Minibinder mutants against a Gilvibacter periplasmic binding fold protein

The target is a type 1 periplasmic binding fold superfamily protein from Gilvibacter.

Target sequence: MKKNLLLLATAVSLVFGACSNDDDNTPDEVNEEEVITTLILTLTPEGGGPTVTFQSEDLDGDGPGEPELTISGQLAPNTTYTSTIVFLNATEDPAENITLEVIQEADEHQVFYLPSSALNLTPTYLDGDGNGNPLGVLMGFTTGENSFGSLTIVLRHEPNKPNDGTLADAGGETDISVTFDNVTIQ

Starting binder sequence: QDEDKREVQIIEIQIEQLEAIIKILEERKKKGKDGNSKFDKILKKLKNQLAILEEALKKAKKKKQ

Predicted complex (target, then binder):
């Protein structure tokens, strides 16, 4: 009797598995399922003060133009921030919020936050997937003393979860990767 | 003017996403009655962020007018 109930749950899981079934004969799957034109990371200091926003926008999604990158200000030293990230497809009007799909498919996604070694910035995952592994839509960031460097943000599809926090161990396919240079903690 | 419309639209999307996340966490807290203090801390942080975004939206709409 328990096997029959498990079989029914397995059939529901097969329906969800069909959503991840790749058509290897179609190049569209490499490029098309998550068109992301816009990345917005918003950091709010827990003790008060201005928010800091990291934005990447490339409205010419498959065109030759480079994304426009902006950072709205400096991060304060020795400060804890809480952050959220938004991924948009702004080729549509209104823009489609791709982050909602990332949240819905959390077991199959992870956002990686990779500061350069000179930047005194420590990311901490505040969210998780259905198995308790990191997702990265909600993050904490703790700054140390004054520093200058870069922050690379990578969304991976179907990474190994759990992983050691490195892209090499995670594997999977990159949905978007952006490096913000000129990140200042001061 | 298209820049101002985009600013309002982006803030609205951020608010909608944050509201969706808060709803999910409140539902998880309701189901898992034991050991929910972690959700309380995160929810407080997110509600503060929501208030900041709502004020930013209000300001952005005044600029549009």
């Amino acid at each position: 009797m328990k096997k029959n109930l498990l079989l029914l749950a397995t059939a529901v899981s097969l329906v969800f598995g069909a959503c991840s079934n790749d058509d290897d004969n179609t190049p569209d799957e490499v490029n098309e399922e998550e068109v992301i034109t816009t990345l917005i990371l918003t950091l709010t200091p827990e003790g008060g003060g201005p928010t800091v926003t990291f934005q990447s926008e490339d409205l010419d999604g498959d065109g030759p133009g480079e994304p426009e990158l902006t950072i709205s200000g400096q991060l304060a030293p020795n400060t804890t921030y809480t952050s959220t990230i938004v991924f948009l497809n702004a080729t549509e009007d209104p823009a489609e919020n791709i982050t909602l799909e990332v949240i819905q498919e959390a077991d199959e996604h992870q956002v990686f936050y990779l500061p350069s070694s000179a930047l005194n910035l420590t990311p901490t995952y505040l969210d998780g997937d259905g198995n308790g592994n990191p997702l990265g839509v909600l993050m904490g960031f703790t700054t140390g003393e004054n520093s200058f460097g870069s922050l690379t943000i990578v969304l991976r599809h179907e990474p190994n979860k759990p992983n050691d926090g490195t892209l090499a161990d995670a594997g999977g396919e990159t949905d978007i990767s952006v490096t913000f240079d000129n990140v200042t903690i001061q | 003017q298209d820049e101002d419309k985009r600013e309002v639209q982006i803030i609205e999307i951020q608010i909608e996403q944050l509201e969706a996340i808060i709803k999910i966490l409140e539902e998880r807290k309701k189901k898992g009655k034991d050991g929910n203090s972690k959700f309380d801390k995160i929810l407080k942080k997110l509600k503060n962020q929501l208030a900041i975004l709502e004020e930013a939206l209000k300001k952005a709409k005044k600029k549009k007018q």

All structures and binding effects described here are computed predictions, and none is measured.

1. Binder with I42->T/K45->I is a weaker predicted hit than the starting design, which remains the incumbent. In helix 2, binder K45 forms a salt bridge with target E46; isoleucine lies against target T44, E46 and T82 but cannot pair with the charge. Binder position 42 only grazes the target either way, and binder I21 loses target I103. The missing charge pair is a plausible cost, though neither mutation is tested alone.

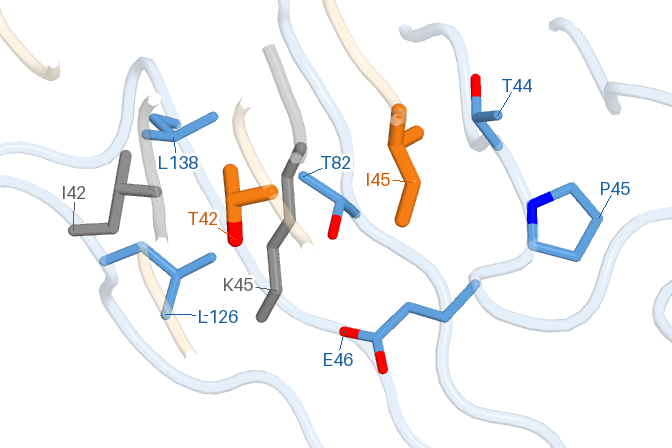
K45->I and I42->T, with old side chains gray, new ones orange, and target residues including T44, E46 and T82 blue. In every panel, a dashed line is a polar contact in that particular model; only those that persist from model to model count as bonds in the text.

2. The Q17->N/L25->H mutant is set against the incumbent, and its predicted binding is far superior. In helix 1, the shorter amide of N17 keeps a hydrogen bond to target N97, gives up those to target I85 and T99, and rests against T99 and I103. Binder L25 hardly reaches target L138, whereas H25 meets the target loop at D127 and G128 and hydrogen-bonds to the G128 backbone. The binder shifts, adding hydrogen bonds from its R6 to target Q55 and its E16 to target N97. The pair may seat the helix better, and both mutations are carried forward.

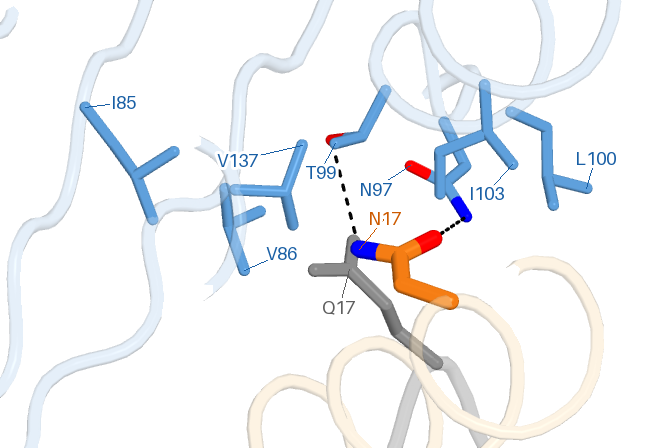
Q17->N among target I85, N97, T99 and I103.

3. With R6->Y/N17->F in place, the target is predicted to be engaged far worse than by the incumbent. The mutant cannot be placed reliably, so its contacts are unknown. Binder N17 normally sits against target T99 and I103 while bonding to N97, and a phenyl ring, larger and unable to make that bond, probably fits poorly.

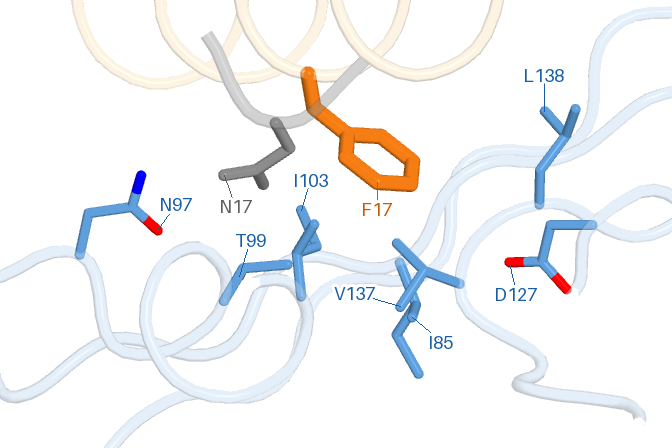
N17->F with target N97, T99, I103 and V137.

4. Binder with I10->L/N17->I is a much weaker predicted hit than the incumbent. Binder L10 retains target I40 and adds V86. Binder I17 touches target V86, T99 and I103 but has no hydrogen bond to N97, and the bond from binder H25 to target G128 also goes. Added nonpolar contact seems a poor substitute for these polar interactions.

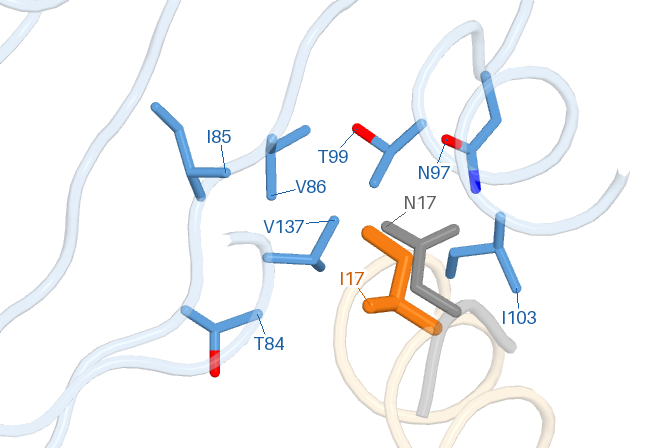
N17->I beside target V86, N97, T99 and I103.

5. The Q14->L/L18->T mutant is compared with the incumbent, and its computed binding is inferior. Binder Q14 hydrogen-bonds to target T42 and leans on T84, while leucine only meets target V86. Binder L18 covers target L138, but the smaller threonine finds no lasting partner. Either loss could matter, even though binder I21 picks up target L138.

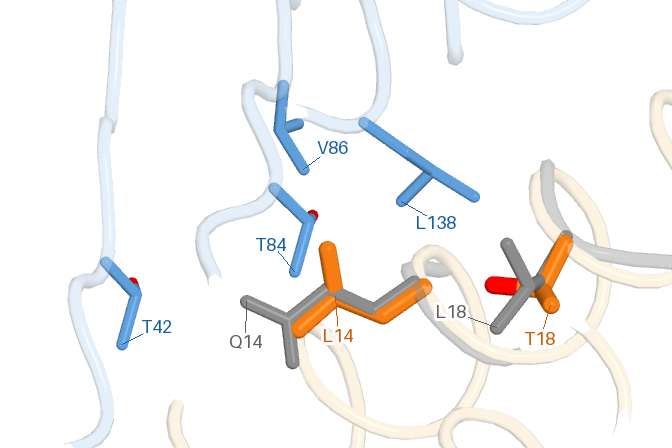
Q14->L and L18->T with target T42, T84, V86 and L138.

6. With R6->S/A20->V in place, modelled engagement of the target is far worse than the incumbent's. Serine gives up the bonds from binder R6 to target Q55 and E57. Binder position 20 moves from target I103 to L100, and the target G128 backbone bonds to binder R28 in place of H25. The helix may sit differently, but the contacts do not single out a cause.

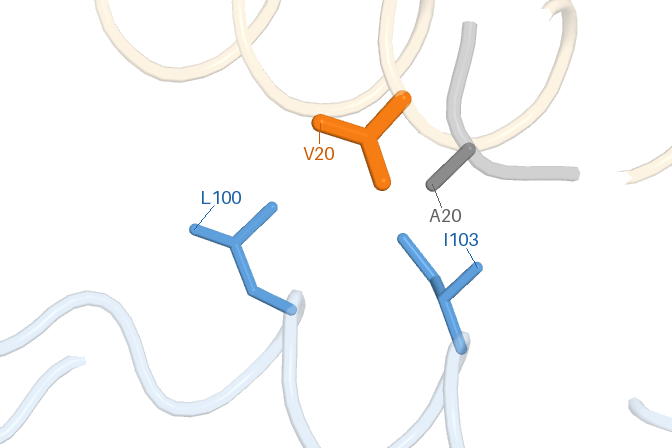
A20->V next to target L100 and I103.

7. Binder with R6->I/N17->E is a far weaker hit than the incumbent in the prediction. Binder I6 makes no consistent contact. Binder E17 hydrogen-bonds to target T99 instead of N97, the pose moves, and binder I13 and E16 lose target N97 too. A longer, charged side chain at 17 plausibly unsettles the contacts around that target asparagine.

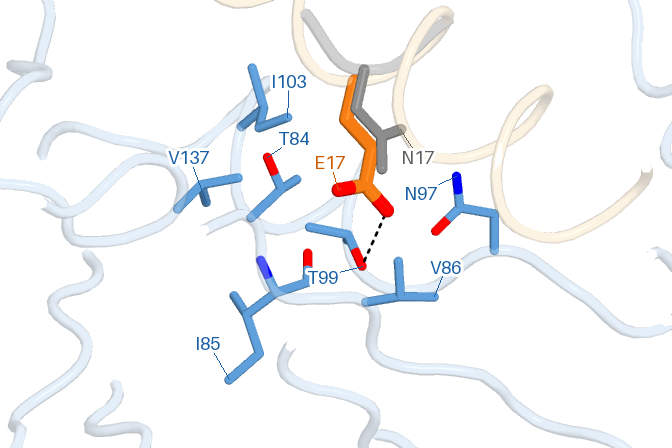
N17->E among target V86, N97, T99 and I103.

8. The Q9->N/N17->Y mutant is set against the incumbent, and its predicted binding is far inferior. No dependable bound arrangement emerges. Binder Q9 has no stable target contact to lose, so suspicion falls on tyrosine, which, like phenylalanine, puts a ring in the place of a small amide.

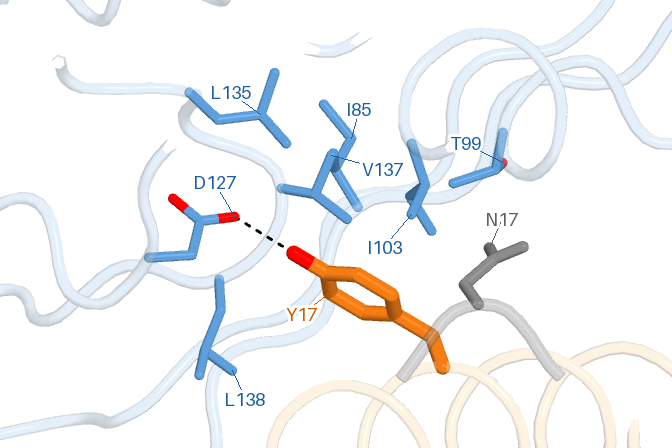
N17->Y with target I85, T99, I103 and V137.

9. With R6->T/I24->V in place, the target is expected to be engaged worse than by the incumbent. Binder T6 keeps neither of arginine's links to target Q55 and E57. Binder I24 rests on target D129, while valine, one carbon smaller, only brushes target I103, G128 and D129. Contact thins at both sites, and their contributions cannot be separated.

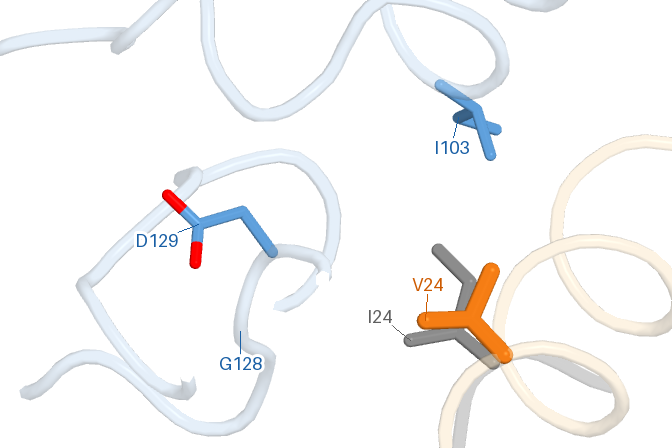
I24->V near target I103, G128 and D129, with the old binder laid onto the new pose.

10. Binder with N17->R/L46->F is a much weaker predicted hit than the incumbent. Its position on the target is uncertain. Both mutations enlarge side chains already in contact, binder N17 with target T99 and I103 and binder L46 with target L138. Crowding at 17 would agree with the earlier mutants, leaving the effect of F46 unknown.

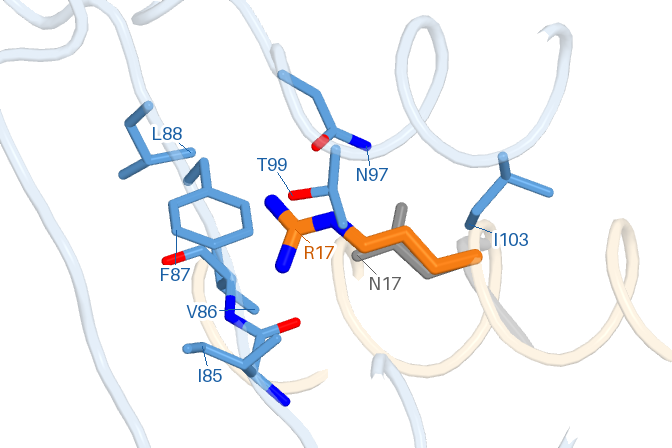
N17->R near target V86, N97 and T99, with the mutant laid onto the earlier design's pose.

11. The R6->Y/I13->R mutant is weighed against the incumbent, and its computed binding is about the same. Binder Y6 loses the salt bridge to target E57 but still bonds to Q55 and adds contact with I40. Binder R13 lies against target V86 and N97 as isoleucine does, presumably using its aliphatic stem. Similar contacts may explain the tie, and the incumbent stays.

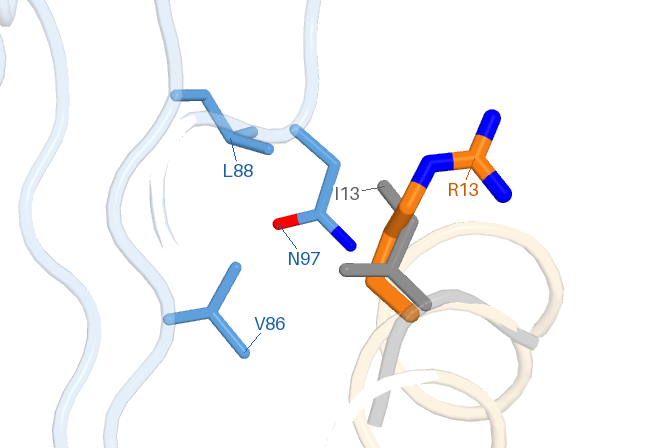
I13->R beside target V86, L88 and N97.

12. With I42->T/Q49->L in place, the target is predicted to be engaged better than by the incumbent. Binder I42 only skims target L126, whereas threonine has a hydroxyl and hydrogen-bonds to that residue's backbone. Binder position 49 trades target T82 and L138 for T44, whose methyl group may suit leucine. Both mutations join the incumbent. I42->T also appears in mutant 1, without this bond, so its value may depend on the surrounding residues and pose.

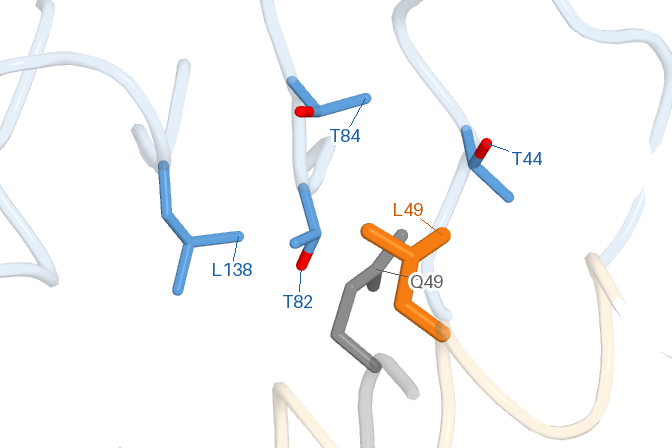
Q49->L with target T44, T82, T84 and L138.

13. Binder with A20->L/I24->V is predicted to be a comparable hit to the incumbent. Binder L20 extends alanine's contact with target I103 to L100 and Q104, while binder V24 loses target D129. Binder R28 moves its backbone bonding from target G130 to G128 and D129. Gains and losses may cancel, and neither mutation is kept.

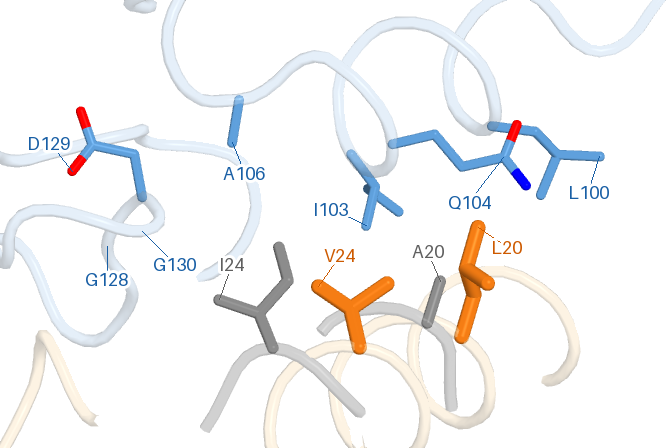
A20->L and I24->V with target L100, I103, Q104 and D129.

14. The N17->Y/K45->D mutant is set against the incumbent, and its modelled binding is far inferior. It yields no trustworthy pose. Tyrosine replaces the binder amide that now bonds to both target N97 and T99, and aspartate puts a negative charge where binder K45 pairs with target E46. Crowding and repulsion could both contribute.

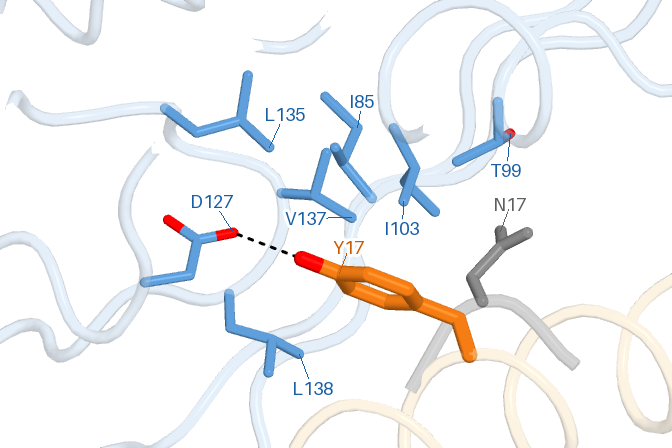
N17->Y among target T99, I103, D127 and V137.

15. With R6->Y/R28->W in place, the target is predicted to be engaged about as well as by the incumbent, which stays. Binder R28 hydrogen-bonds to the backbone of target G130 and N131; tryptophan instead lies across target A106 and G128 to G130. This glycine-rich loop may accept a flat ring in place of hydrogen bonds. Binder Y6 makes only glancing contacts, and its presence in a second tie points to F17 as the main problem in mutant 3.

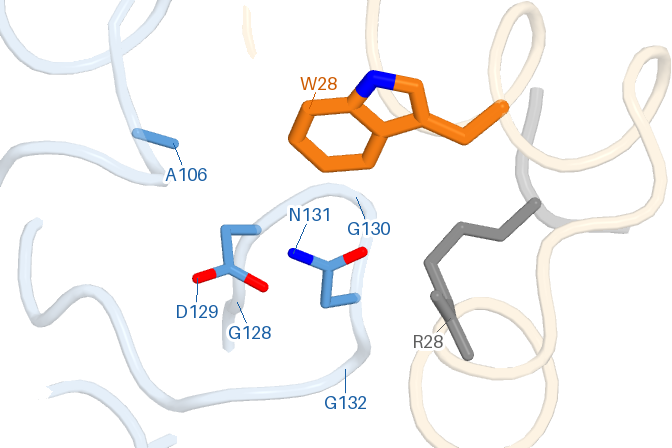
R28->W beside target A106 and the loop from G128 to G132.

16. Binder with Q14->H/I21->V is a far weaker predicted hit than the incumbent. Binder H14 hydrogen-bonds to target T84 instead of target T42 and also meets V86. Binder V21 retains target I103 and V137 and adds D127. As in mutant 5, the bond to target T42 is lost, but these modest changes do not readily explain so large a drop.

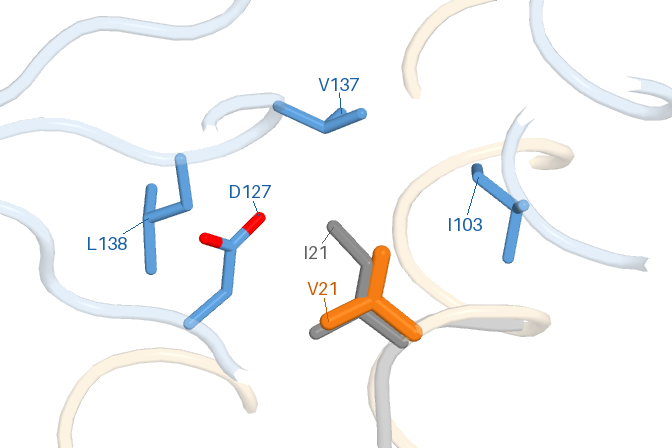
I21->V with target I103, D127, V137 and L138.

17. The R6->E/L49->R mutant is compared with the incumbent, and its predicted binding is essentially indistinguishable. Binder E6 has no regular partner, and binder R49 leaves target T44 for faint contact with target E46, T82 and L126. Binder T42 loses its bond to target L126, while binder S37 gains one to the target G132 backbone, perhaps compensating. The salt bridge from binder R6 appears dispensable here. Neither mutation is kept.

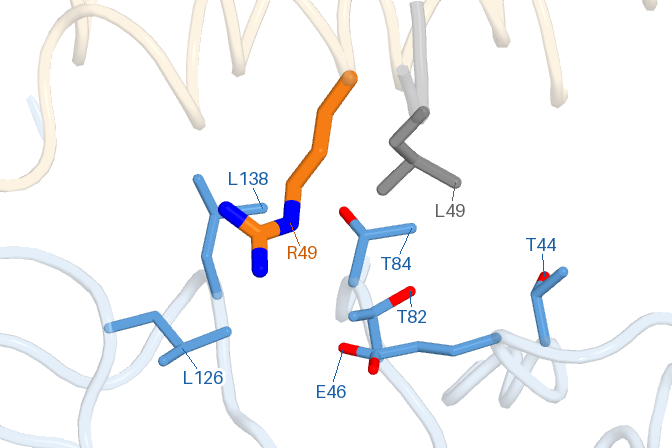
L49->R near target T44, E46, T82 and L126.

The best design is mutant 12, which carries Q17->N/L25->H/I42->T/Q49->L and is predicted to bind far better than the start.

Final binder sequence: QDEDKREVQIIEIQIENLEAIIKIHEERKKKGKDGNSKFDKTLKKLKNLLAILEEALKKAKKKKQ

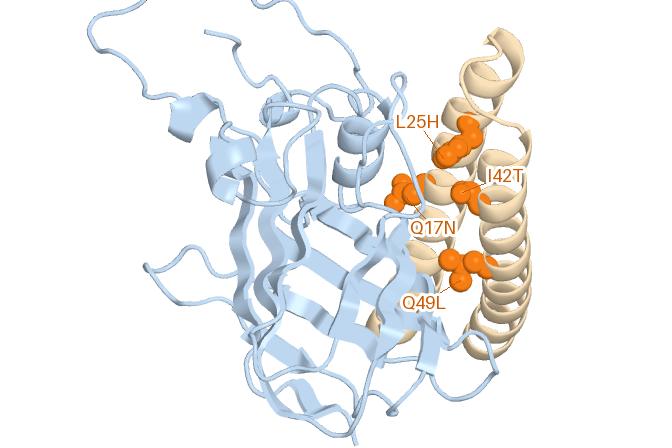
The whole final complex, with the target pale blue, the binder pale orange, and side chains that differ from the start as orange spheres.

The predictions favor an interface carried mainly by helix 1, with the caution that every mutation comes in a pair. The clearest preference is a small neutral amide at binder position 17, bonding to target N97 and T99. Every mutant with an aromatic residue, a charged residue or isoleucine there fares far worse. Glutamine is favored at binder position 14, where it reaches target T42. Around these polar contacts, binder I10, I13 and I21 supply nonpolar surface for target I40, V86, I103 and V137, while binder I24, H25 and R28 meet the target loop from D127 to G132.

On helix 2, the predictions favor threonine at 42 for the target L126 backbone, a positive charge at 45 for target E46, and leucines at 46 and 49 for target L138 and T44. Binder positions 6, 13, 28 and 49 accept quite different side chains in the pairs that tie, and positions 20 and 24 give mixed results. The changes to avoid are enlarging binder N17 or removing its amide and, less certainly, giving up the hydrogen bond of binder Q14 or the charge of binder K45.